# Designing a nanobody against YpzA

The target is the uncharacterized protein YpzA from Bacillus subtilis: MTSEFHNEDQTGFTDKRQLELAVETAQKTTGAATRGQSKTLVDSAYQAIEDARELSQSEELAALDDPEFVKQQQQLLDDSEHQLDEFKE

The starting nanobody, numbered sequentially along its chain: QLQLVESGGGLVQPGGSLRLSCEASGFIFSRYRFGWYRQAPGKQRELVAFIRGSGSTNYADSVKGRFTISRDNAKNTVYLQMNSLRPEDTAIYYCAALRFKGSELLTYWGKGTPVTVSS

Predicted structure:
Amino acid sequence: MTSEFHNEDQTGFTDKRQLELAVETAQKTTGAATRGQSKTLVDSAYQAIEDARELSQSEELAALDDPEFVKQQQQLLDDSEHQLDEFKE
Amino acid sequence: QLQLVESGGGLVQPGGSLRLSCEASGFIFSRYRFGWYRQAPGKQRELVAFIRGSGSTNYADSVKGRFTISRDNAKNTVYLQMNSLRPEDTAIYYCAALRFKGSELLTYWGKGTPVTVSS
């Protein structure tokens, strides 16, 4: 799909949900990494955090003009990243 | 030390192929997204291809269908397979490692590997 202009109107609510799901994935993989103590799980958790951060910077979310929602999601990612950084130490 | 070392560049005829490699050392490889950028003399550096940790990719329109980016997490290496090369692909190719620090995008650059496509 090379075009994304048109379905944004039905996806405004869906864009927020997509970010929530990505953040939930980051939280779950972080928890698994801290319990499982494997490089593979730590790698997956960091990757999930990075994917969610990229999604949080999307033009689609910016167009919704809900900075408190984005700020809350960013904070959850910060918390997960902090857990991983302390665990890796 | 964080280090990106590109290799695989060279002189090739139009229609030929090259495979570039970028070995990343000192990185927690999974935290980074990787891209290949290129810069021809006198021009601005431009994105060629980009790959996320998930494996999803994006390409500049000018290279779609001809170039393939991939990553090997076990070897901490990113590849750019360049097929059907054209003279306009001539440039220095740079590997970049990118990650977010909060909302700020941090970028680390390799030193580049030159590619010349000439008949």

All structures and binding outcomes here are computational predictions, and none comes from an assay.

## CDR3 at position 105

What happens when the binder takes the change L105E in CDR3?

The design ranks higher than the starting nanobody and becomes the parent, the design on which further changes are made and judged. Neither leucine nor glutamate keeps a steady contact with YpzA, and binder R33 stops packing against target E54. A charged side chain may suit a position facing water, but the contacts do not explain the gain.

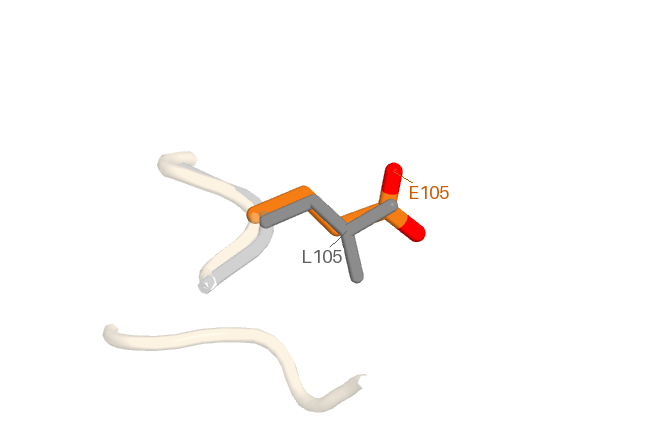
L105E, with no target residue near enough to draw; close-ups show the old side chain in gray, the new one in orange and target residues in blue. In every panel, a dashed line is a polar contact in that particular model; the description keeps to bonds found in a majority of the models.

## CDR2 at position 52

Binder R52 packs against target E54 and forms a salt bridge with it. How does R52H compare?

It ranks about the same, so the parent stays. Histidine replaces the arginine's contacts with a hydrogen bond to E54, and binder R33 again rests against that glutamate. Together these may make up for the missing salt bridge.

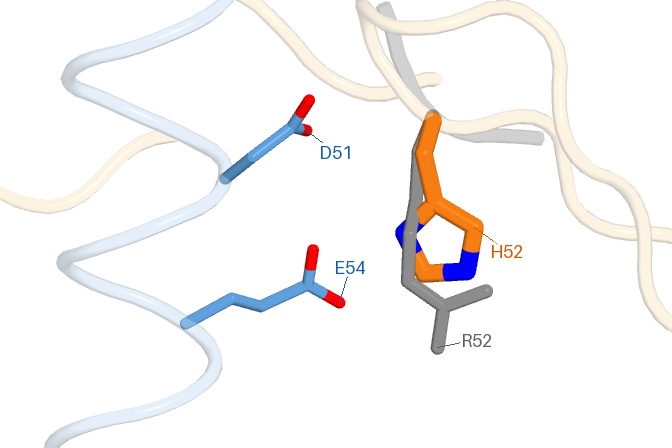
R52H beside target D51 and E54.

What does R52E do at the same position?

This design is predicted to bind far worse and is dropped. It has no reliable docked arrangement, so its contacts cannot be read. A plausible cause is repulsion, since a negative side chain replaces the positive one that pairs with target E54.

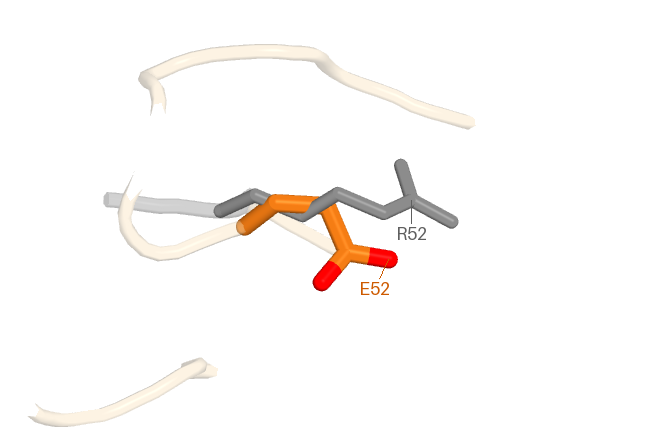
R52E, with the old binder laid onto the new pose and no target residue near enough to draw.

## Small residues in CDR3 and CDR2

How does the binder fare with G102Q in CDR3?

It ranks lower, and glycine is kept. G102 only grazes target R53, Q57 and D78; glutamine also brushes Q74 but forms no firm interaction. Glycine allows backbone shapes that other residues find difficult, so the loop may lose useful freedom for little return.

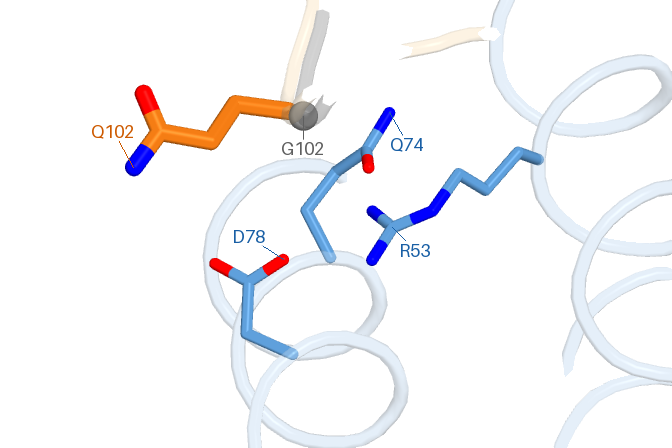
G102Q near target R53, Q74 and D78.

Binder S54, in CDR2, makes only faint contact with target D51. What comes of S54Y?

Predicted binding is essentially unchanged, and the parent keeps serine. Tyrosine lies against target Q47, A48 and D51 and hydrogen-bonds to the backbone of S44 and A48. The added contact brings no advantage, perhaps because covering an aspartate without balancing its charge has a cost.

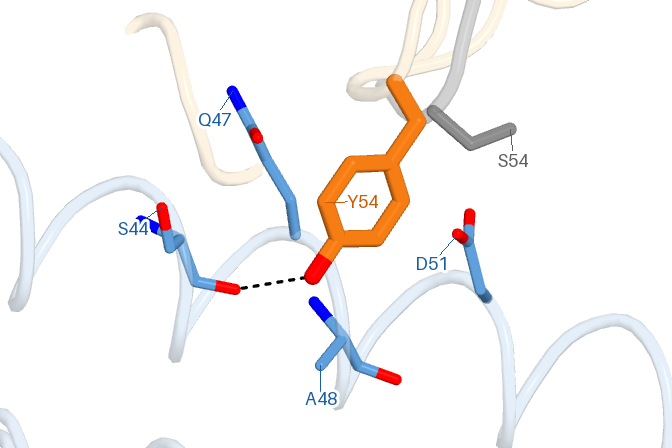
S54Y among target S44, Q47, A48 and D51.

## Basic residues across the loops

In CDR1, binder R31 rests on target Y46 and forms salt bridges with E81 and D85. What is the effect of R31H?

The design is predicted to bind worse, so arginine stays. Histidine still meets Y46, and it packs against and hydrogen-bonds to E81, but the salt bridges disappear. Binder R33 regains its packing on target E54, without rescuing the design. Shorter and mostly neutral, histidine seems a poorer partner for this acidic patch.

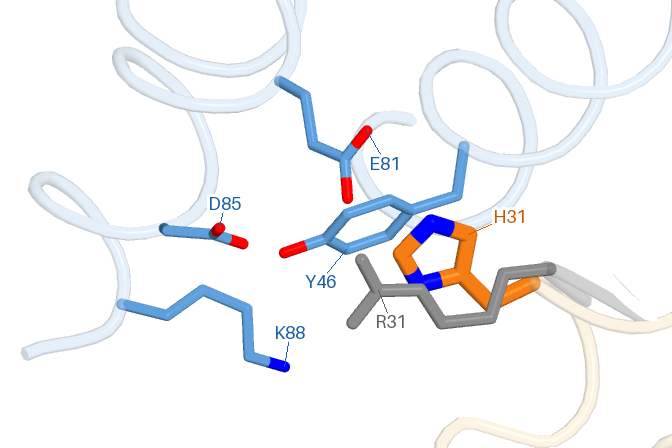
R31H with target Y46, E81, D85 and K88.

Where does R52K, in the binder's CDR2, rank against the parent?

It ranks far lower and is discarded. The parent's arginine pairs with target E54, whereas the lysine design cannot be placed on the target with confidence. Charge alone cannot account for this, because lysine keeps it and the tolerated histidine largely lacks it. The site may prefer a flat, hydrogen-bonding group, which arginine and histidine share, though that inference is tentative.

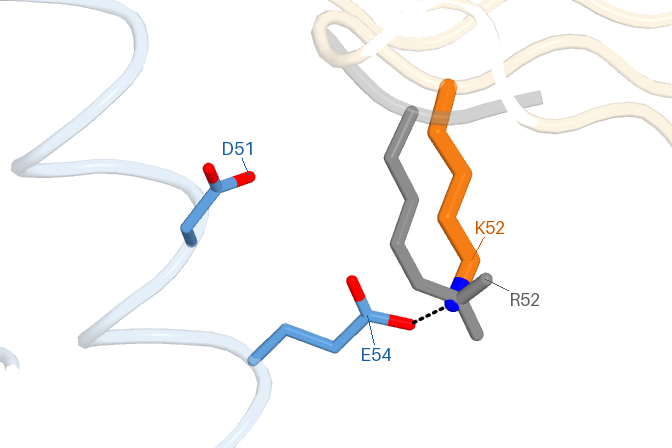
R52K alongside target D51 and E54.

What follows from K101D, a charge reversal in the binder's CDR3?

Predicted binding worsens, and lysine remains. Neither residue holds a lasting contact with YpzA, so no lost interaction explains the result. Because this face of the target is rich in acids, longer-range repulsion is possible. Yet L105E also adds negative charge and ranks higher, so any such effect must depend on position.

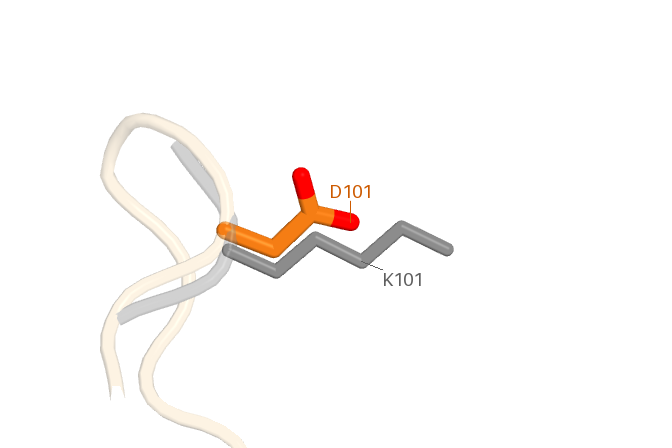
K101D, with no target residue within drawing distance.

## CDR2 at position 54

How does the binder respond to S54R?

It is predicted to bind better, and this design, carrying L105E and S54R, becomes the parent. Where serine hardly reaches target D51, arginine forms a salt bridge with it and packs along Q47 and A48. Binder I28 meanwhile loses its packing against target Y46. Tyrosine covers much the same patch without benefit, which suggests that pairing with the aspartate is the useful addition.

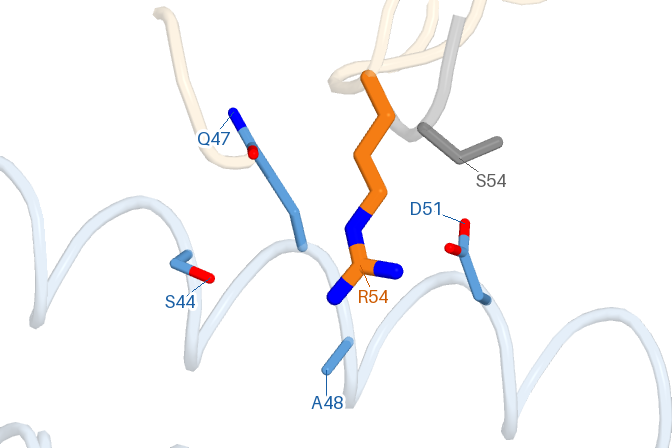
S54R with target S44, Q47, A48 and D51.

## Packing in CDR1 and CDR3

What does R31K do to the binder's CDR1 site?

The design ranks level with the parent, which keeps arginine. Lysine preserves the packing on target Y46 and the salt bridges with E81 and D85. Elsewhere, binder I28 settles against Y46, binder S30 replaces R54 in packing on target Q47, and binder R33 gains a salt bridge with target E54. Taken with R31H, this suggests that position 31 needs a long, positive side chain of either kind.

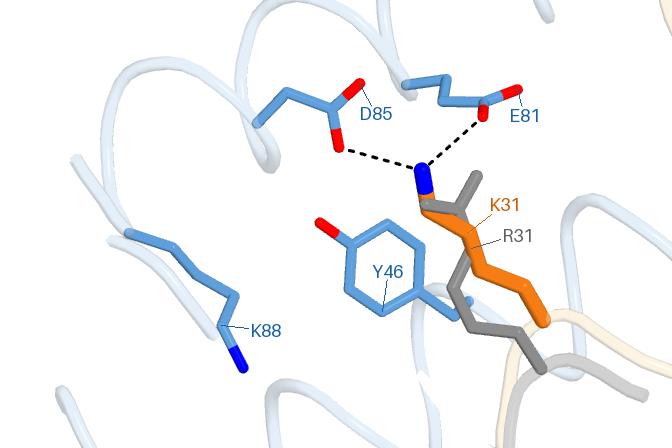
R31K near target Y46, E81, D85 and K88.

Binder F100, in CDR3, lies against target R53, E54 and Q57. How does F100W fare?

Tryptophan ranks lower and is not kept. It touches the same residues and retains the backbone hydrogen bond to target E50. Binder R54 shifts its packing from target Q47 to D51, while binder I28 gains packing on target Y46 and binder R33 a salt bridge with target E54. These contacts offer no clear cause, although the larger ring system may fit less comfortably.

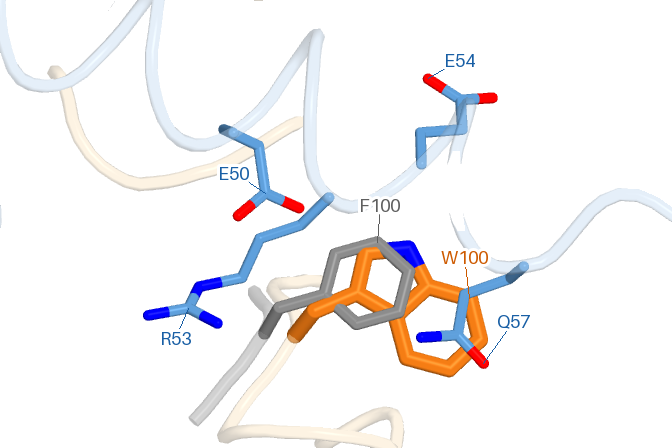
F100W against target E50, R53, E54 and Q57.

## CDR1 at position 28

What happens with I28Q, which makes a hydrophobic binder residue polar?

The design ranks higher, so I28Q joins S54R and L105E in the parent. Isoleucine only skims target K88, and glutamine only skims Y46. The firmer gains lie elsewhere: binder S30 forms a backbone hydrogen bond to target Q47, and binder F100 extends its packing to target E50. The benefit may therefore be indirect, with a polar residue at the rim letting the loops settle differently.

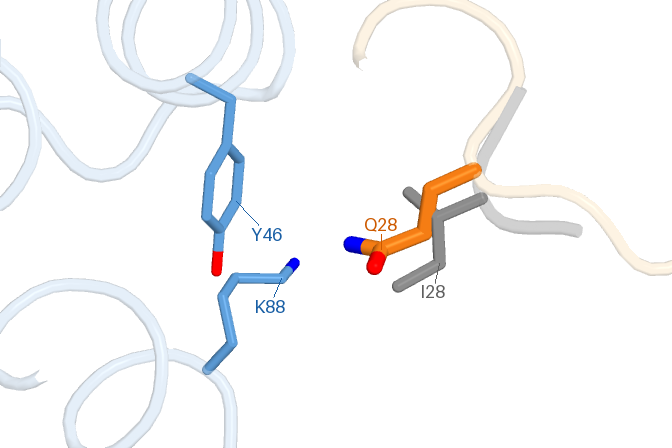
I28Q near target Y46 and K88.

How does Q28K compare at that binder position?

There is little difference in predicted binding, and glutamine stays. In place of a light touch on target Y46, lysine brings its charge near the like charge of target K88. Binder R31 trades its salt bridge with target E81 for one with D43, and binder R54 gains a hydrogen bond to the backbone of target S44. Binder G53 loses its bond to target Q47, and binder F100 its packing on target E50. The gains and losses may roughly cancel.

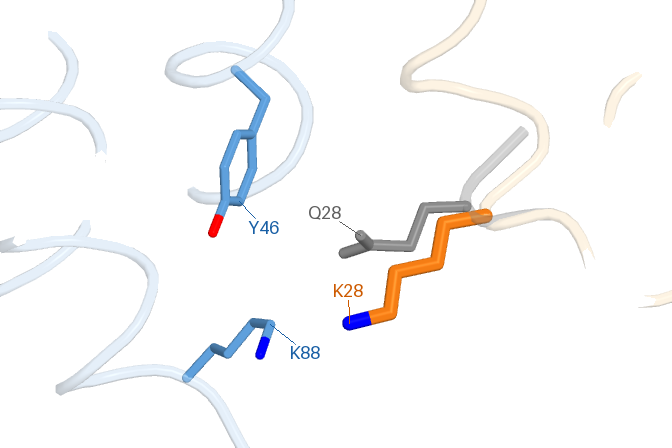
Q28K beside target Y46 and K88.

## CDR2 and CDR3 along the target helix

What is the effect of R54S, which restores the binder's original serine?

This design is predicted to bind worse, so R54 is retained. Serine gives up the salt bridge with target D51 and the packing on Q47 and A48, leaving a glancing contact with Q47. Binder S30 and S103 lose backbone hydrogen bonds to target Q47 and Q57 respectively, and binder F100 loses its packing on target E50. Binder R33 engages target E54 again, but apparently cannot compensate.

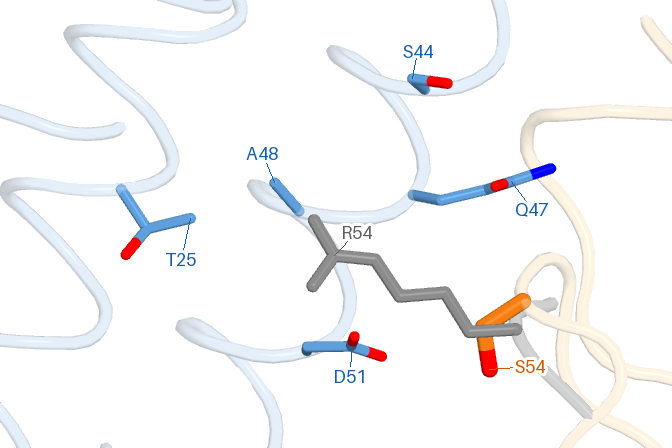
R54S with target T25, S44, Q47, A48 and D51.

Binder G53 hydrogen-bonds through its backbone to target Q47. Where does G53S rank?

It ranks below the parent, which keeps glycine. The bond to Q47 survives, and binder R54 gains one to the backbone of target S44. In CDR3, however, F100 no longer packs against target E50, and S103 loses its backbone bond to target Q57. Even a small side chain here may alter how the nanobody sits on the helix.

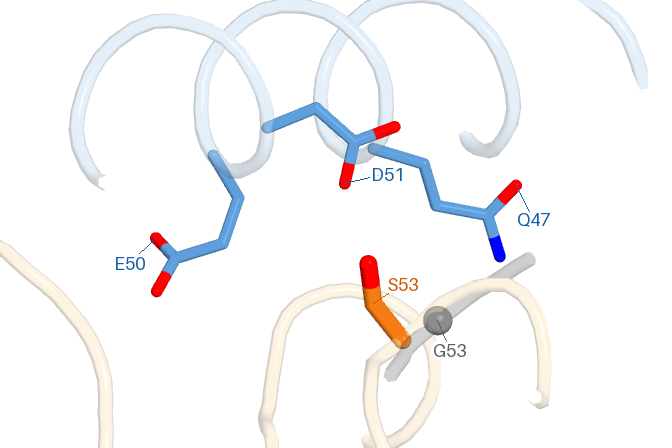
G53S near target Q47, E50 and D51.

What does F100Y, which adds a hydroxyl to the binder's ring, bring about?

The ranking hardly moves, and phenylalanine stays. Tyrosine keeps the backbone bond to target E50 and the packing on E50, R53, E54 and Q57. Binder R54 exchanges its salt bridge with target D51 for hydrogen bonds to S44, and binder S103 loses its bond to target Q57. Set beside F100W, this suggests that a single six-membered ring suits the site.

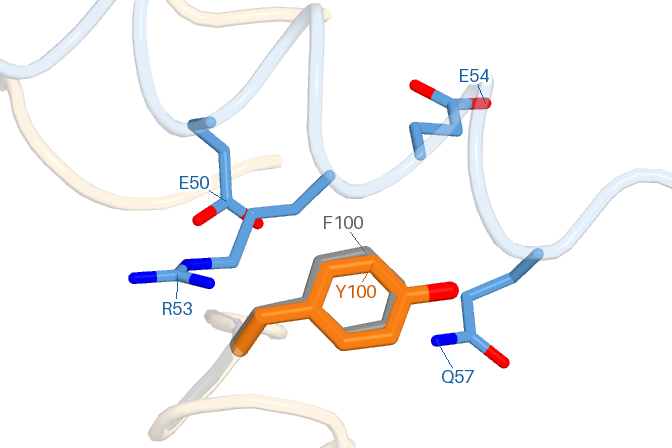
F100Y against target E50, R53, E54 and Q57.

How does the binder fare with R54N in CDR2?

Asparagine is predicted to bind worse, and the parent stands. It touches and hydrogen-bonds to target D51, but lacks arginine's salt bridge and its packing on Q47 and A48. Binder S30 and G53 lose their backbone bonds to target Q47, and binder F100 its packing on target E50. Binder S30 now packs against Q47 and binder R33 pairs with target E54, without restoring the rank. Across the variants at position 54, reach and positive charge together seem to serve best.

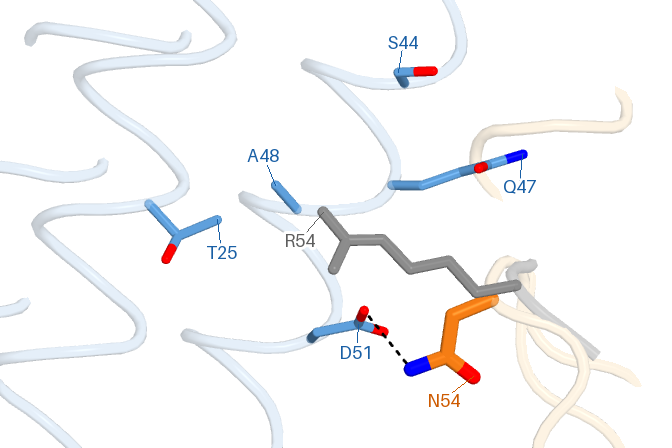
R54N among target T25, S44, Q47, A48 and D51.

## The whole interface

The best design carries I28Q, S54R and L105E. It ranks far higher than the starting nanobody, and its interface is predicted with moderate confidence.

Its sequence is: QLQLVESGGGLVQPGGSLRLSCEASGFQFSRYRFGWYRQAPGKQRELVAFIRGRGSTNYADSVKGRFTISRDNAKNTVYLQMNSLRPEDTAIYYCAALRFKGSEELTYWGKGTPVTVSS

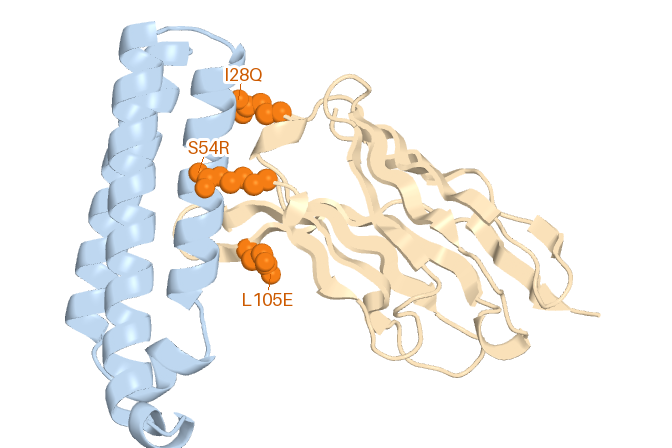
The final complex, with the target in pale blue, the binder in pale orange and side chains that differ from the start as orange spheres.

The predictions favor a binder that meets YpzA's acidic helices with well-placed positive side chains. Binder R31 and R99 pair with target E81, R33 with target E50, R52 with target E54, and R54 with target D51. Binder position 31 accepts arginine or lysine, position 52 accepts arginine or histidine, and position 54 does best with arginine among the residues tried.

Around these charges, the predictions favor phenylalanine or tyrosine at binder position 100 and glycine at 53 and 102, with glutamine or lysine at 28 and glutamate at 105 outside the main contacts. Binder S30, G53 and S103 supply backbone hydrogen bonds to target Q47 or Q57.

The binder changes to avoid, on these predictions, are above all glutamate or lysine at 52, followed by histidine at 31, serine or asparagine at 54, tryptophan at 100, aspartate at 101, and serine at 53 or glutamine at 102 in place of glycine.